Tuning a minibinder against chemotaxis protein CheW

The target is the bacterial chemotaxis protein CheW: MPDLVRAPGTRIVRRGIERGPVREFLVFSLASELYGVELARIREILSPPPVTPVPRSPPEVVGVCSVRGLLVTVVDLRRKLRVEERPLGRRARILLALAQSGETIGLLVDEVKQVMRLGDGEIEPSANALGGDLSEHVLGIGRPQGMFLILLDLSAIVSS

The starting design is a minibinder of 63 residues: DLRRKKVLIAVFANMYDAGELDGENILEYFRELEDEITEEDYERFSEEQQENFEELKEFFASR

The two are predicted to dock like this:
Amino acid sequence: MPDLVRAPGTRIVRRGIERGPVREFLVFSLASELYGVELARIREILSPPPVTPVPRSPPEVVGVCSVRGLLVTVVDLRRKLRVEERPLGRRARILLALAQSGETIGLLVDEVKQVMRLGDGEIEPSANALGGDLSEHVLGIGRPQGMFLILLDLSAIVSS
Amino acid sequence: DLRRKKVLIAVFANMYDAGELDGENILEYFRELEDEITEEDYERFSEEQQENFEELKEFFASR
């Protein structure tokens, strides 16, 4: 067996590069799990500045902050995805993300972990049931080298 | 483009500060980024971004 994986989905390590477009993902943690968002949608990574709460805002909205004179709504992804909220540590970050509308939204995450490149064949389409709130926000599952990455659909997250 | 390059530097800097900057995949990724960054790009980095990039280059050169 010269190859470990065959078509469809064949992977031969010595071929070098994956054919077709490769998507770059910023990997971060929420509680004890790993998530990814498309790097192309991320404008900047900030240490959390002071965030001003907004009365009557949805529960997932932490508030607003100012970034170089622009008012940015900050969303806590743990609340959005109904993941456990542990106390934020020093490594908490806000990801400035671009919505399709051109609007910038801040995404509060527990820790930025790394960046990874995944080909289309490495992304399993959403395996969740139709209509679930987590499944509505999930682009797919990535399993590079034994990792388990929940890949988020930023368009779905910012549009709700 | 320049925004992507800045974001990648920030991610690598976060990994470096965490002591988690390791692996052949990350080394190759950084070297590709390094090759893409022009002098014009570098001039448009903030002082902090320039310092991070120089520190990362030094770190990976020892690998």
């Amino acid at each position: 067996m010269p190859d470990l994986v065959r078509a469809p989905g064949t992977r031969i390590v010595r071929r070098g590069i994956e054919r077709g477009p490769v998507r770059e993902f910023l990997v971060f943690s929420l509680a004890s799990e790993l998530y990814g968002v498309e790097l192309a949608r991320i404008r900047e990574i900030l240490s959390p500045p002071p965030v001003t709460p907004v009365p009557r805002s949805p529960p997932e909205v932490v508030g607003v902050c100012s970034v170089r004179g622009l008012l940015v709504t900050v969303v806590d992804l743990r609340r959005k995805l109904r993941v456990e909220e542990r106390p934020l540590g020093r490594r908490a970050r806000i990801l400035l993300a671009l919505a399709q509308s051109g609007e910038t939204i801040g995404l509060l995450v527990d820790e930025v972990k790394q960046v990874m490149r995944l080909g289309d064949g490495e992304i399993e389409p959403s395996a969740n049931a139709l209509g679930g709130d987590l499944s509505e926000h999930v682009l797919g599952i990535g399993r590079p080298q034994g990792m388990f990455l929940i890949l988020l659909d930023l368009s779905a997250i910012v549009s709700s | 483009d320049l925004r992507r390059k800045k974001v990648l530097i920030a991610v690598f800097a976060n990994m470096y500060d965490a002591g988690e900057l390791d692996g052949e995949n990350i080394l190759e990724y950084f070297r590709e980024l390094e090759d893409e960054i022009t002098e014009e790009d570098y001039e448009r980095f903030s002082e902090e971004q320039q310092e991070n990039f120089e520190e990362l280059k030094e770190f990976f050169a020892s690998r």

Every structure and binding outcome described here comes from prediction, and none has been measured.

Step 1 makes the mutation L8R in the binder's first helix. Taken on its own, it is predicted to disfavor binding strongly. L8 rests against target L39 and V115, whereas the arginine variant cannot be placed reliably on the target. A charged group is probably costly to bury between hydrophobic side chains. The starting sequence remains the working design, which is replaced only when a step improves on it.

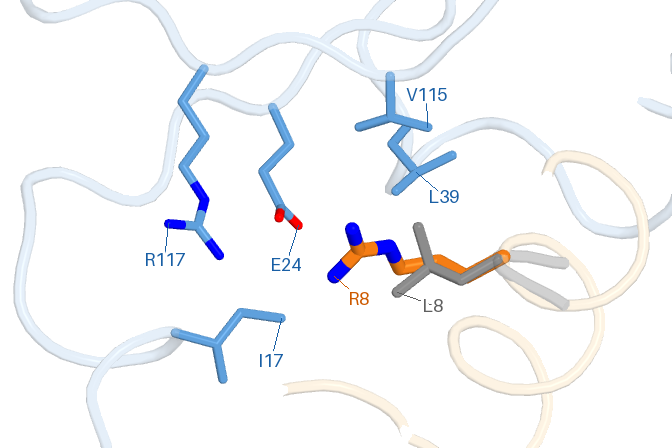
L8R near target L39 and V115, with the old side chain in gray, the new one in orange and target residues in blue. These views use one predicted model apiece and draw its polar contacts as dashes; a bond that most other predictions lack is treated as absent in the text.

Step 2 pairs R4K with V11T, and the predicted effect is very unfavorable for binding. Binder R4 forms a salt bridge with target E24, and binder V11 nestles among target L26, V112, Q114 and V115. The variant has no dependable bound structure. Lysine keeps the charge, while threonine brings a hydroxyl into a largely nonpolar site, so V11T is the likelier cause, although the pair cannot be separated.

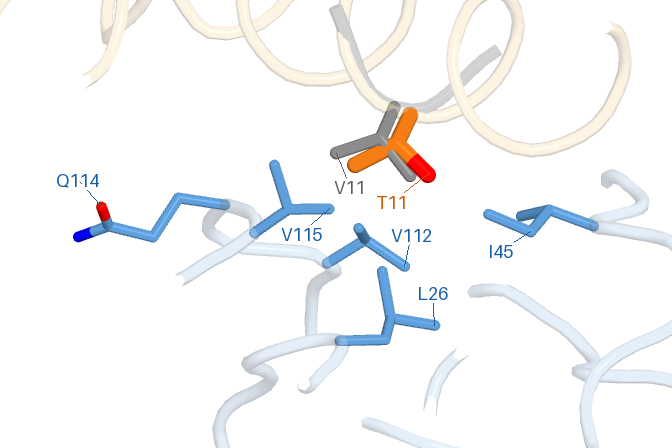
V11T among target L26, V112, Q114 and V115.

For E20Q, Y29I and E32W in step 3, the predicted change in binding is a large decrease. Binder E20, in a loop, pairs with target K113. On the binder's second helix, E32 pairs with target R117, while Y29 hydrogen-bonds to target E24 and covers target V115, M116 and R117. No convincing complex emerges, plausibly because the charges and the tyrosine hydroxyl all disappear together.

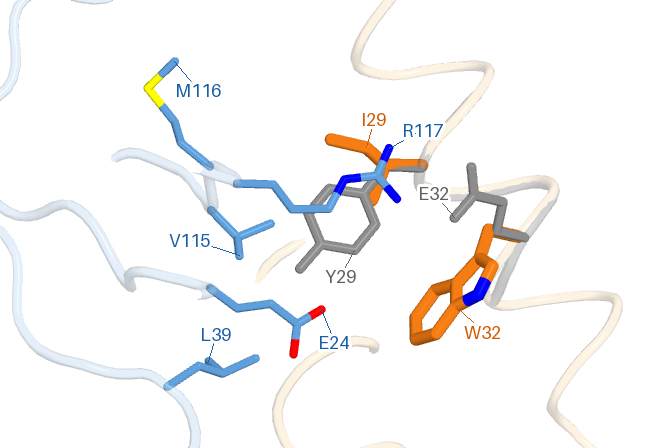
Y29I and E32W, laid onto the earlier design's pose, beside target E24, V115 and R117.

Carrying V7H in step 4, the binder is predicted to be severely impaired relative to the working design. V7, on the first helix, touches target L39, I42 and I45, and with histidine there the binding mode becomes uncertain. This aliphatic patch seems poorly suited to a polar ring.

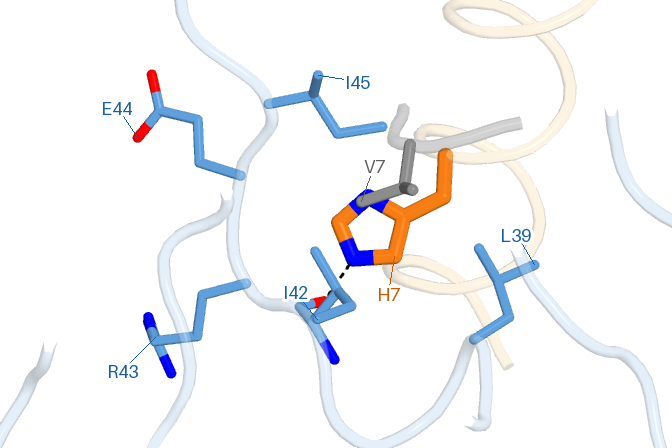
V7H beside target L39, I42 and I45.

Taken together, M15Q, D22G and Y29M in step 5 appear to disfavor modelled binding. Binder Q15 keeps the methionine's contact with target Q114 and adds a hydrogen bond to the backbone of target K113. Binder M29 still lies against target V115 and R117 but loses target E24 and M116, and binder V11 parts from target L26. Loop position 22 has no lasting contact, though glycine might loosen the loop. No single mutation can be blamed.

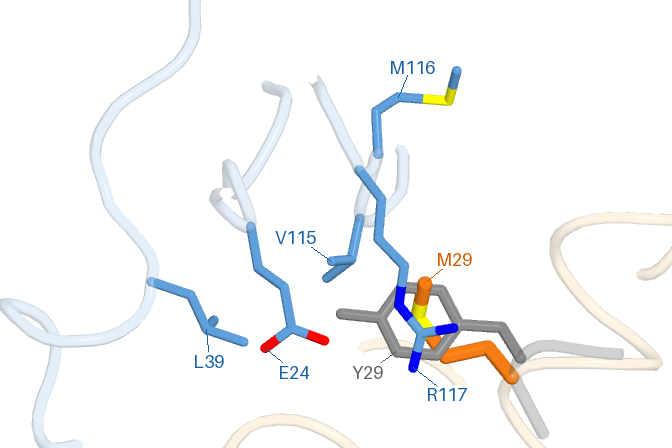
Y29M near target E24, V115, M116 and R117.

Step 6 introduces Y29H alone, with a strongly unfavorable predicted effect on binding. The tyrosine reaches from target V115 and R117 across to target E24, but the histidine variant finds no reliable placement. A smaller, more polar ring presumably covers the nonpolar surface around target V115 less well.

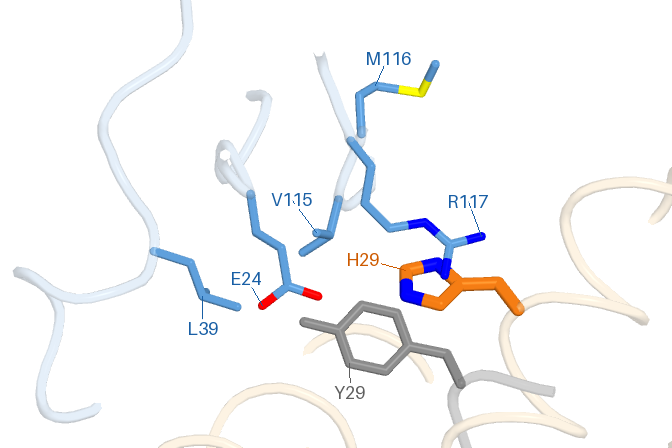
Y29H near target E24, V115 and R117.

For V7M and N25G in step 7, the computed change in binding is a decrease. Binder M7 retains target L39 and I42 but trades target I45 for R43 and E44. Glycine removes the light contact of binder N25 with target R117 and Q145. The binder shifts, and new hydrogen bonds to target V112 and Q145 do not compensate. Either a poorer methionine fit or a second helix weakened by glycine could be responsible.

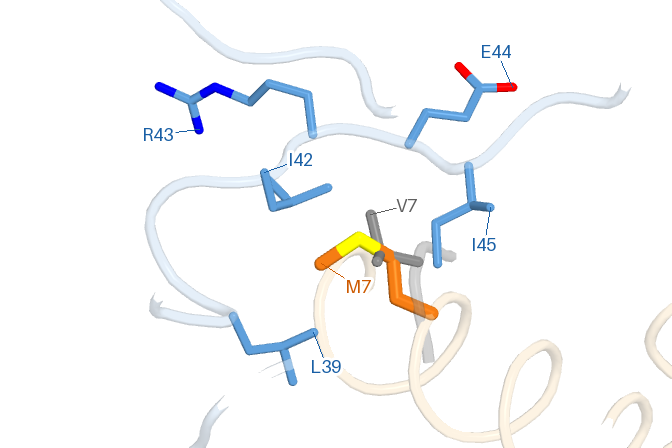
V7M beside target L39, I42, R43, E44 and I45.

Carrying E20Y and Y29F in step 8, the binder is expected to bind less well than the working design. Binder Y20 hydrogen-bonds to target E111 and K113, which relieves a repulsion from the former but sacrifices the salt bridge to the latter. Binder F29 keeps most of the ring's packing but has no hydroxyl for target E24. Either lost interaction may contribute.

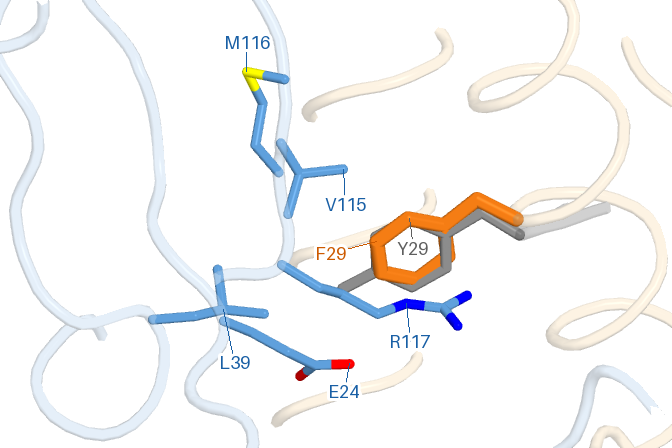
Y29F against target E24, V115 and R117.

Taken together, M15Q and L21A in step 9 appear to favor modelled binding. Position 15, on the first helix, touches target Q114 before and after, and loop position 21 makes no sustained contact in either form. The contacts do not explain the gain, although it suggests that M15Q was not the main liability in step 5. Both mutations enter the working design.

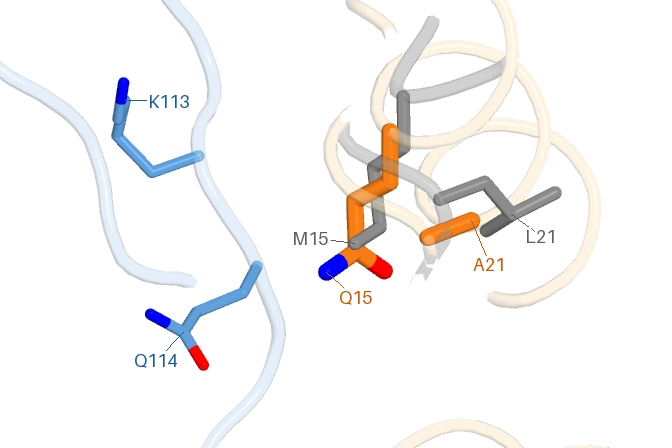
M15Q and L21A, with target K113 and Q114.

Step 10 combines R3I, V7L and Y29M, and the predicted effect is favorable for binding. Binder I3 still leans on target R43, without the arginine's like charge. Binder L7 keeps target L39, I42 and I45 and extends to target E44. Binder M29 holds target V115 and R117 but gives up the hydrogen bond to target E24. Elsewhere, binder N14 gains a hydrogen bond to the target V112 backbone, and binder E20 a salt bridge to target R91. Less repulsion and fuller packing may share the credit, and all three mutations are carried forward.

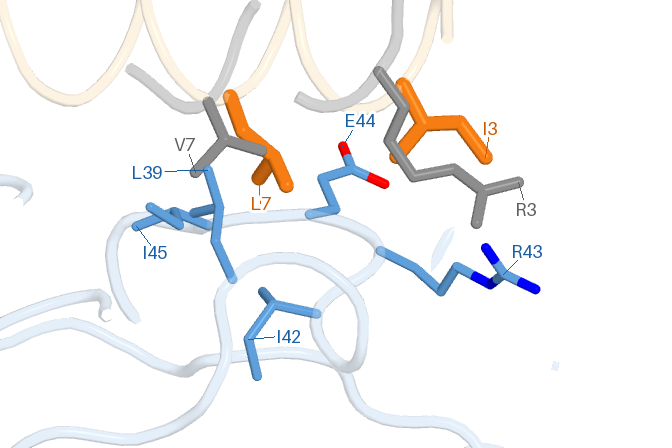
V7L and R3I beside target L39, I42, R43, E44 and I45.

For N25E in step 11, the predicted change in binding is a decrease. In the working design, N25 now hydrogen-bonds to the backbone of target V115. Glutamate bonds to target Q145 instead, and binder N14 loses its bond to target V112. The asparagine amide can donate a hydrogen bond, which a carboxylate cannot, and this may be why it suits the target strand better.

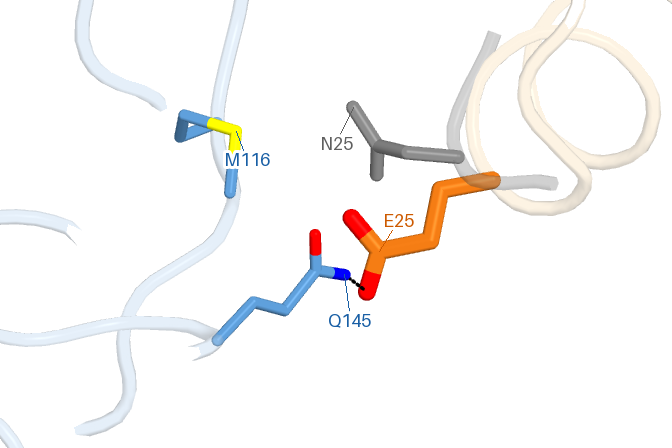
N25E near target M116 and Q145, with the old binder laid onto the new pose.

Carrying N14L in step 12, the binder is improved in predicted binding. The asparagine, on the first helix, hydrogen-bonds to target R93 and the target V112 backbone, whereas leucine simply nestles against that valine. Binder L7 also reaches target R43, while binder E20 lets go of target R91. Nonpolar contact may be worth more here because polar groups must shed water before they can bond. L14 joins the working design.

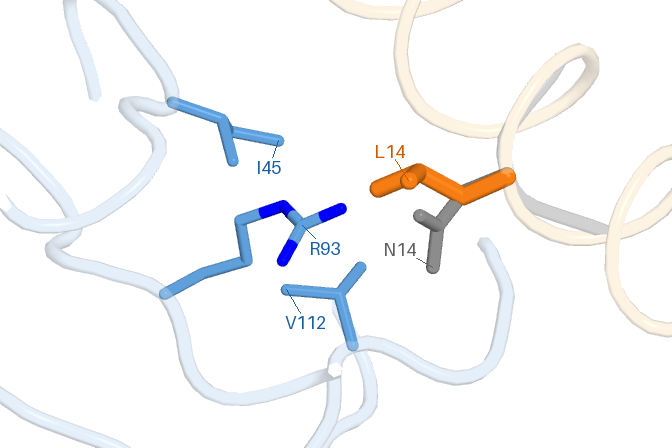
N14L near target R93 and V112, with the old binder laid onto the new pose.

Taken together, Q15R, M29Y and D35E in step 13 appear to disfavor modelled binding. Binder R15 adds a hydrogen bond to target Q114, binder Y29 restores the one to target E24, and position 35 stays clear of the target. However, binder N25 loses its bond to the target V115 backbone, and binder L7 withdraws from target R43. These indirect losses may outweigh the local gains.

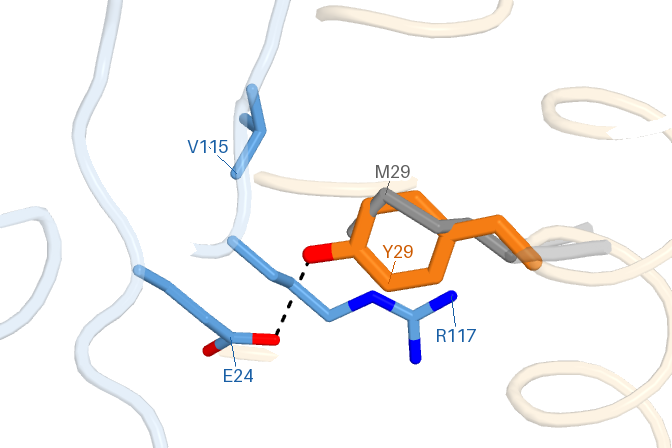
M29Y beside target E24, V115 and R117.

Step 14 brings E20Y, E28Y and T38F, with an unfavorable predicted effect on binding. Binder position 20 exchanges its salt bridge with target K113 for a hydrogen bond to target R91. Binder Y28 only grazes target R117, and binder F38 finds no steady partner. As in step 8, the lost salt bridge is a suspect, but again it is not tested alone.

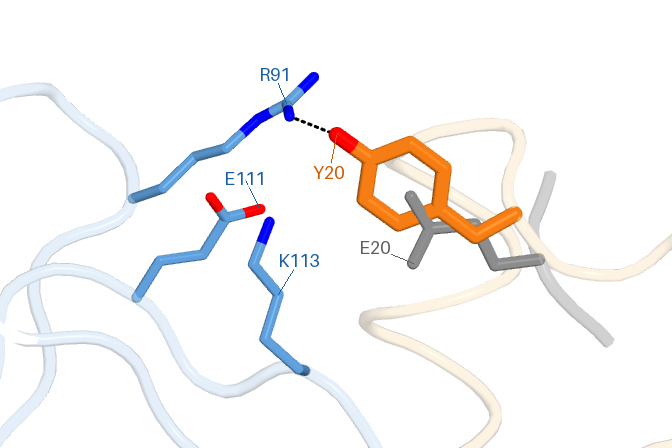
E20Y near target R91, E111 and K113.

For L8F and V11W in step 15, the computed change in binding is a large decrease. Binder L8 and V11 both meet target V115, with target L39 on one side and V112 and Q114 on the other. The aromatic variant yields no trustworthy complex, probably because this closely fitted region has too little room for one or both rings.

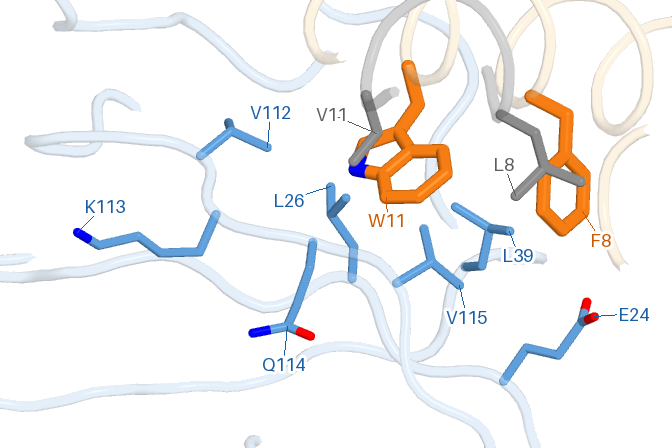
V11W and L8F among target L39, V112, Q114 and V115.

Carrying Q15L, A18D and M29W in step 16, the binder is greatly impaired in predicted binding. Binder L15 keeps target Q114 but loses K113. Where alanine only brushed target R91, binder D18 forms a salt bridge, but it also approaches the like charge of target E111. Binder W29 spreads onto target E24 and M116. The binder shifts and its V11 leaves target V112, suggesting that the new contacts come at the expense of the central fit.

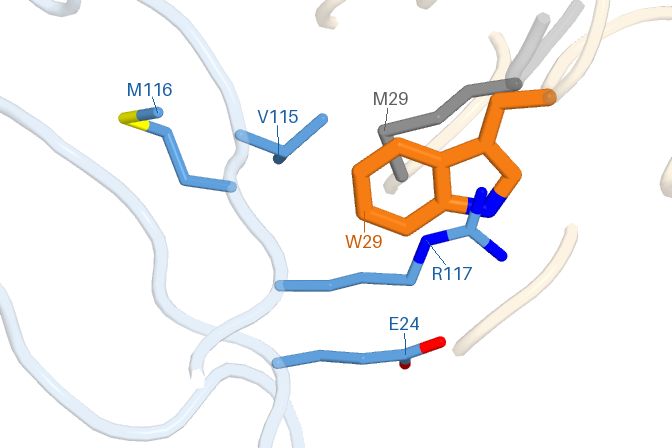
M29W against target E24, V115, M116 and R117.

Taken together, I3Y, R4T and L14T in step 17 are predicted to disfavor binding strongly. Binder Y3 preserves the contact with target R43, but binder T4 cannot form the salt bridge to target E24. Binder T14 scarcely reaches target V112, which binder V11 also loses. The short threonines probably weaken the first helix's hold toward both ends.

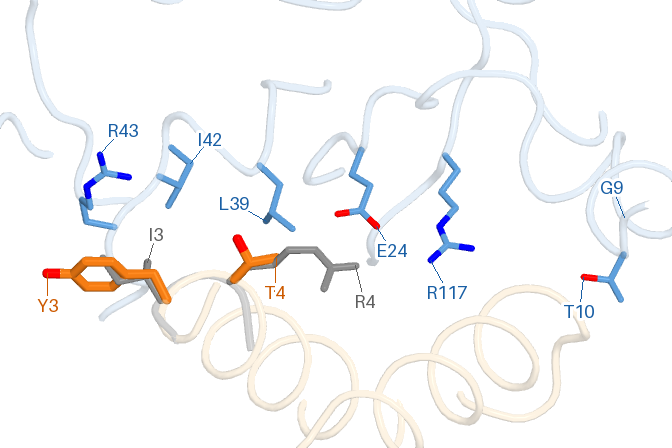
R4T and I3Y near target E24, L39 and R43.

Step 18 makes the reversions I3R and L7V, and the predicted effect is roughly neutral for binding. Binder V7 retains only target I42, while binder R3 now hydrogen-bonds to the backbone of target L39 and I42. Binder V11 and L14 pick up target L26 and R93, respectively. Gains and losses may cancel, which cautions against crediting step 10 to positions 3 and 7 alone. The working design keeps I3 and L7.

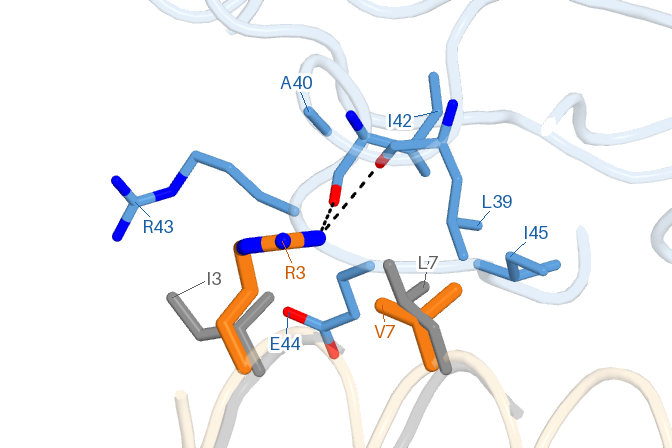
L7V and I3R beside target L39, I42, R43 and I45.

Carrying I3R, D35A and I37V in step 19, the binder is essentially unchanged in predicted binding. Binder R3 again bonds to the backbone of target L39 and I42, a gain perhaps offset by the nearby positive charge of target R43. Binder positions 35 and 37 make no persistent contact, and the mutations are not adopted.

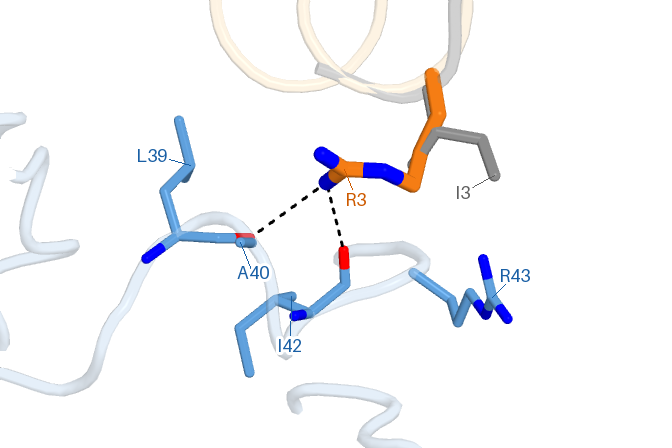
I3R beside target L39, A40, I42 and R43.

The best design overall is the one reached in step 12. It carries R3I, V7L, N14L, M15Q, L21A and Y29M, and is predicted to bind far better than the starting design.

Its sequence is: DLIRKKLLIAVFALQYDAGEADGENILEMFRELEDEITEEDYERFSEEQQENFEELKEFFASR

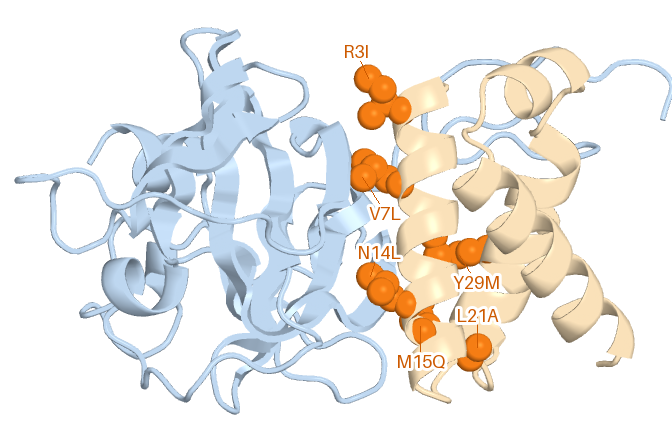
The whole final complex, with the target in pale blue, the binder in pale orange and side chains that differ from the start as orange spheres.

Against CheW, the predictions favor a first helix with an aliphatic face: leucine or valine at position 7 for the patch around target I42, leucine at 8 for target L39 and V115, valine at 11 for target V112, Q114 and V115, and leucine at 14 for target V112. Of the improvements, only that last leucine is isolated by a single mutation. On the second helix, they favor covering target V115 and R117 from position 29, where methionine serves and tyrosine is also accommodated.

Around this core, the favored design keeps R4 opposite target E24, E20 opposite target K113 and E32 opposite target R117, though none of these salt bridges is tested separately. Binder Q15 lies against target K113 and Q114, binder N25 offers an amide to the target V115 backbone, and position 3 accepts isoleucine or arginine. The predictions argue directly against arginine at binder position 8, histidine at 7 or 29, and glutamate at 25. Less certainly, because the evidence comes from combined mutations, they argue against large aromatics at 8 and 11, tryptophan at 29, tyrosine at 20, and threonine at 4, 11 or 14.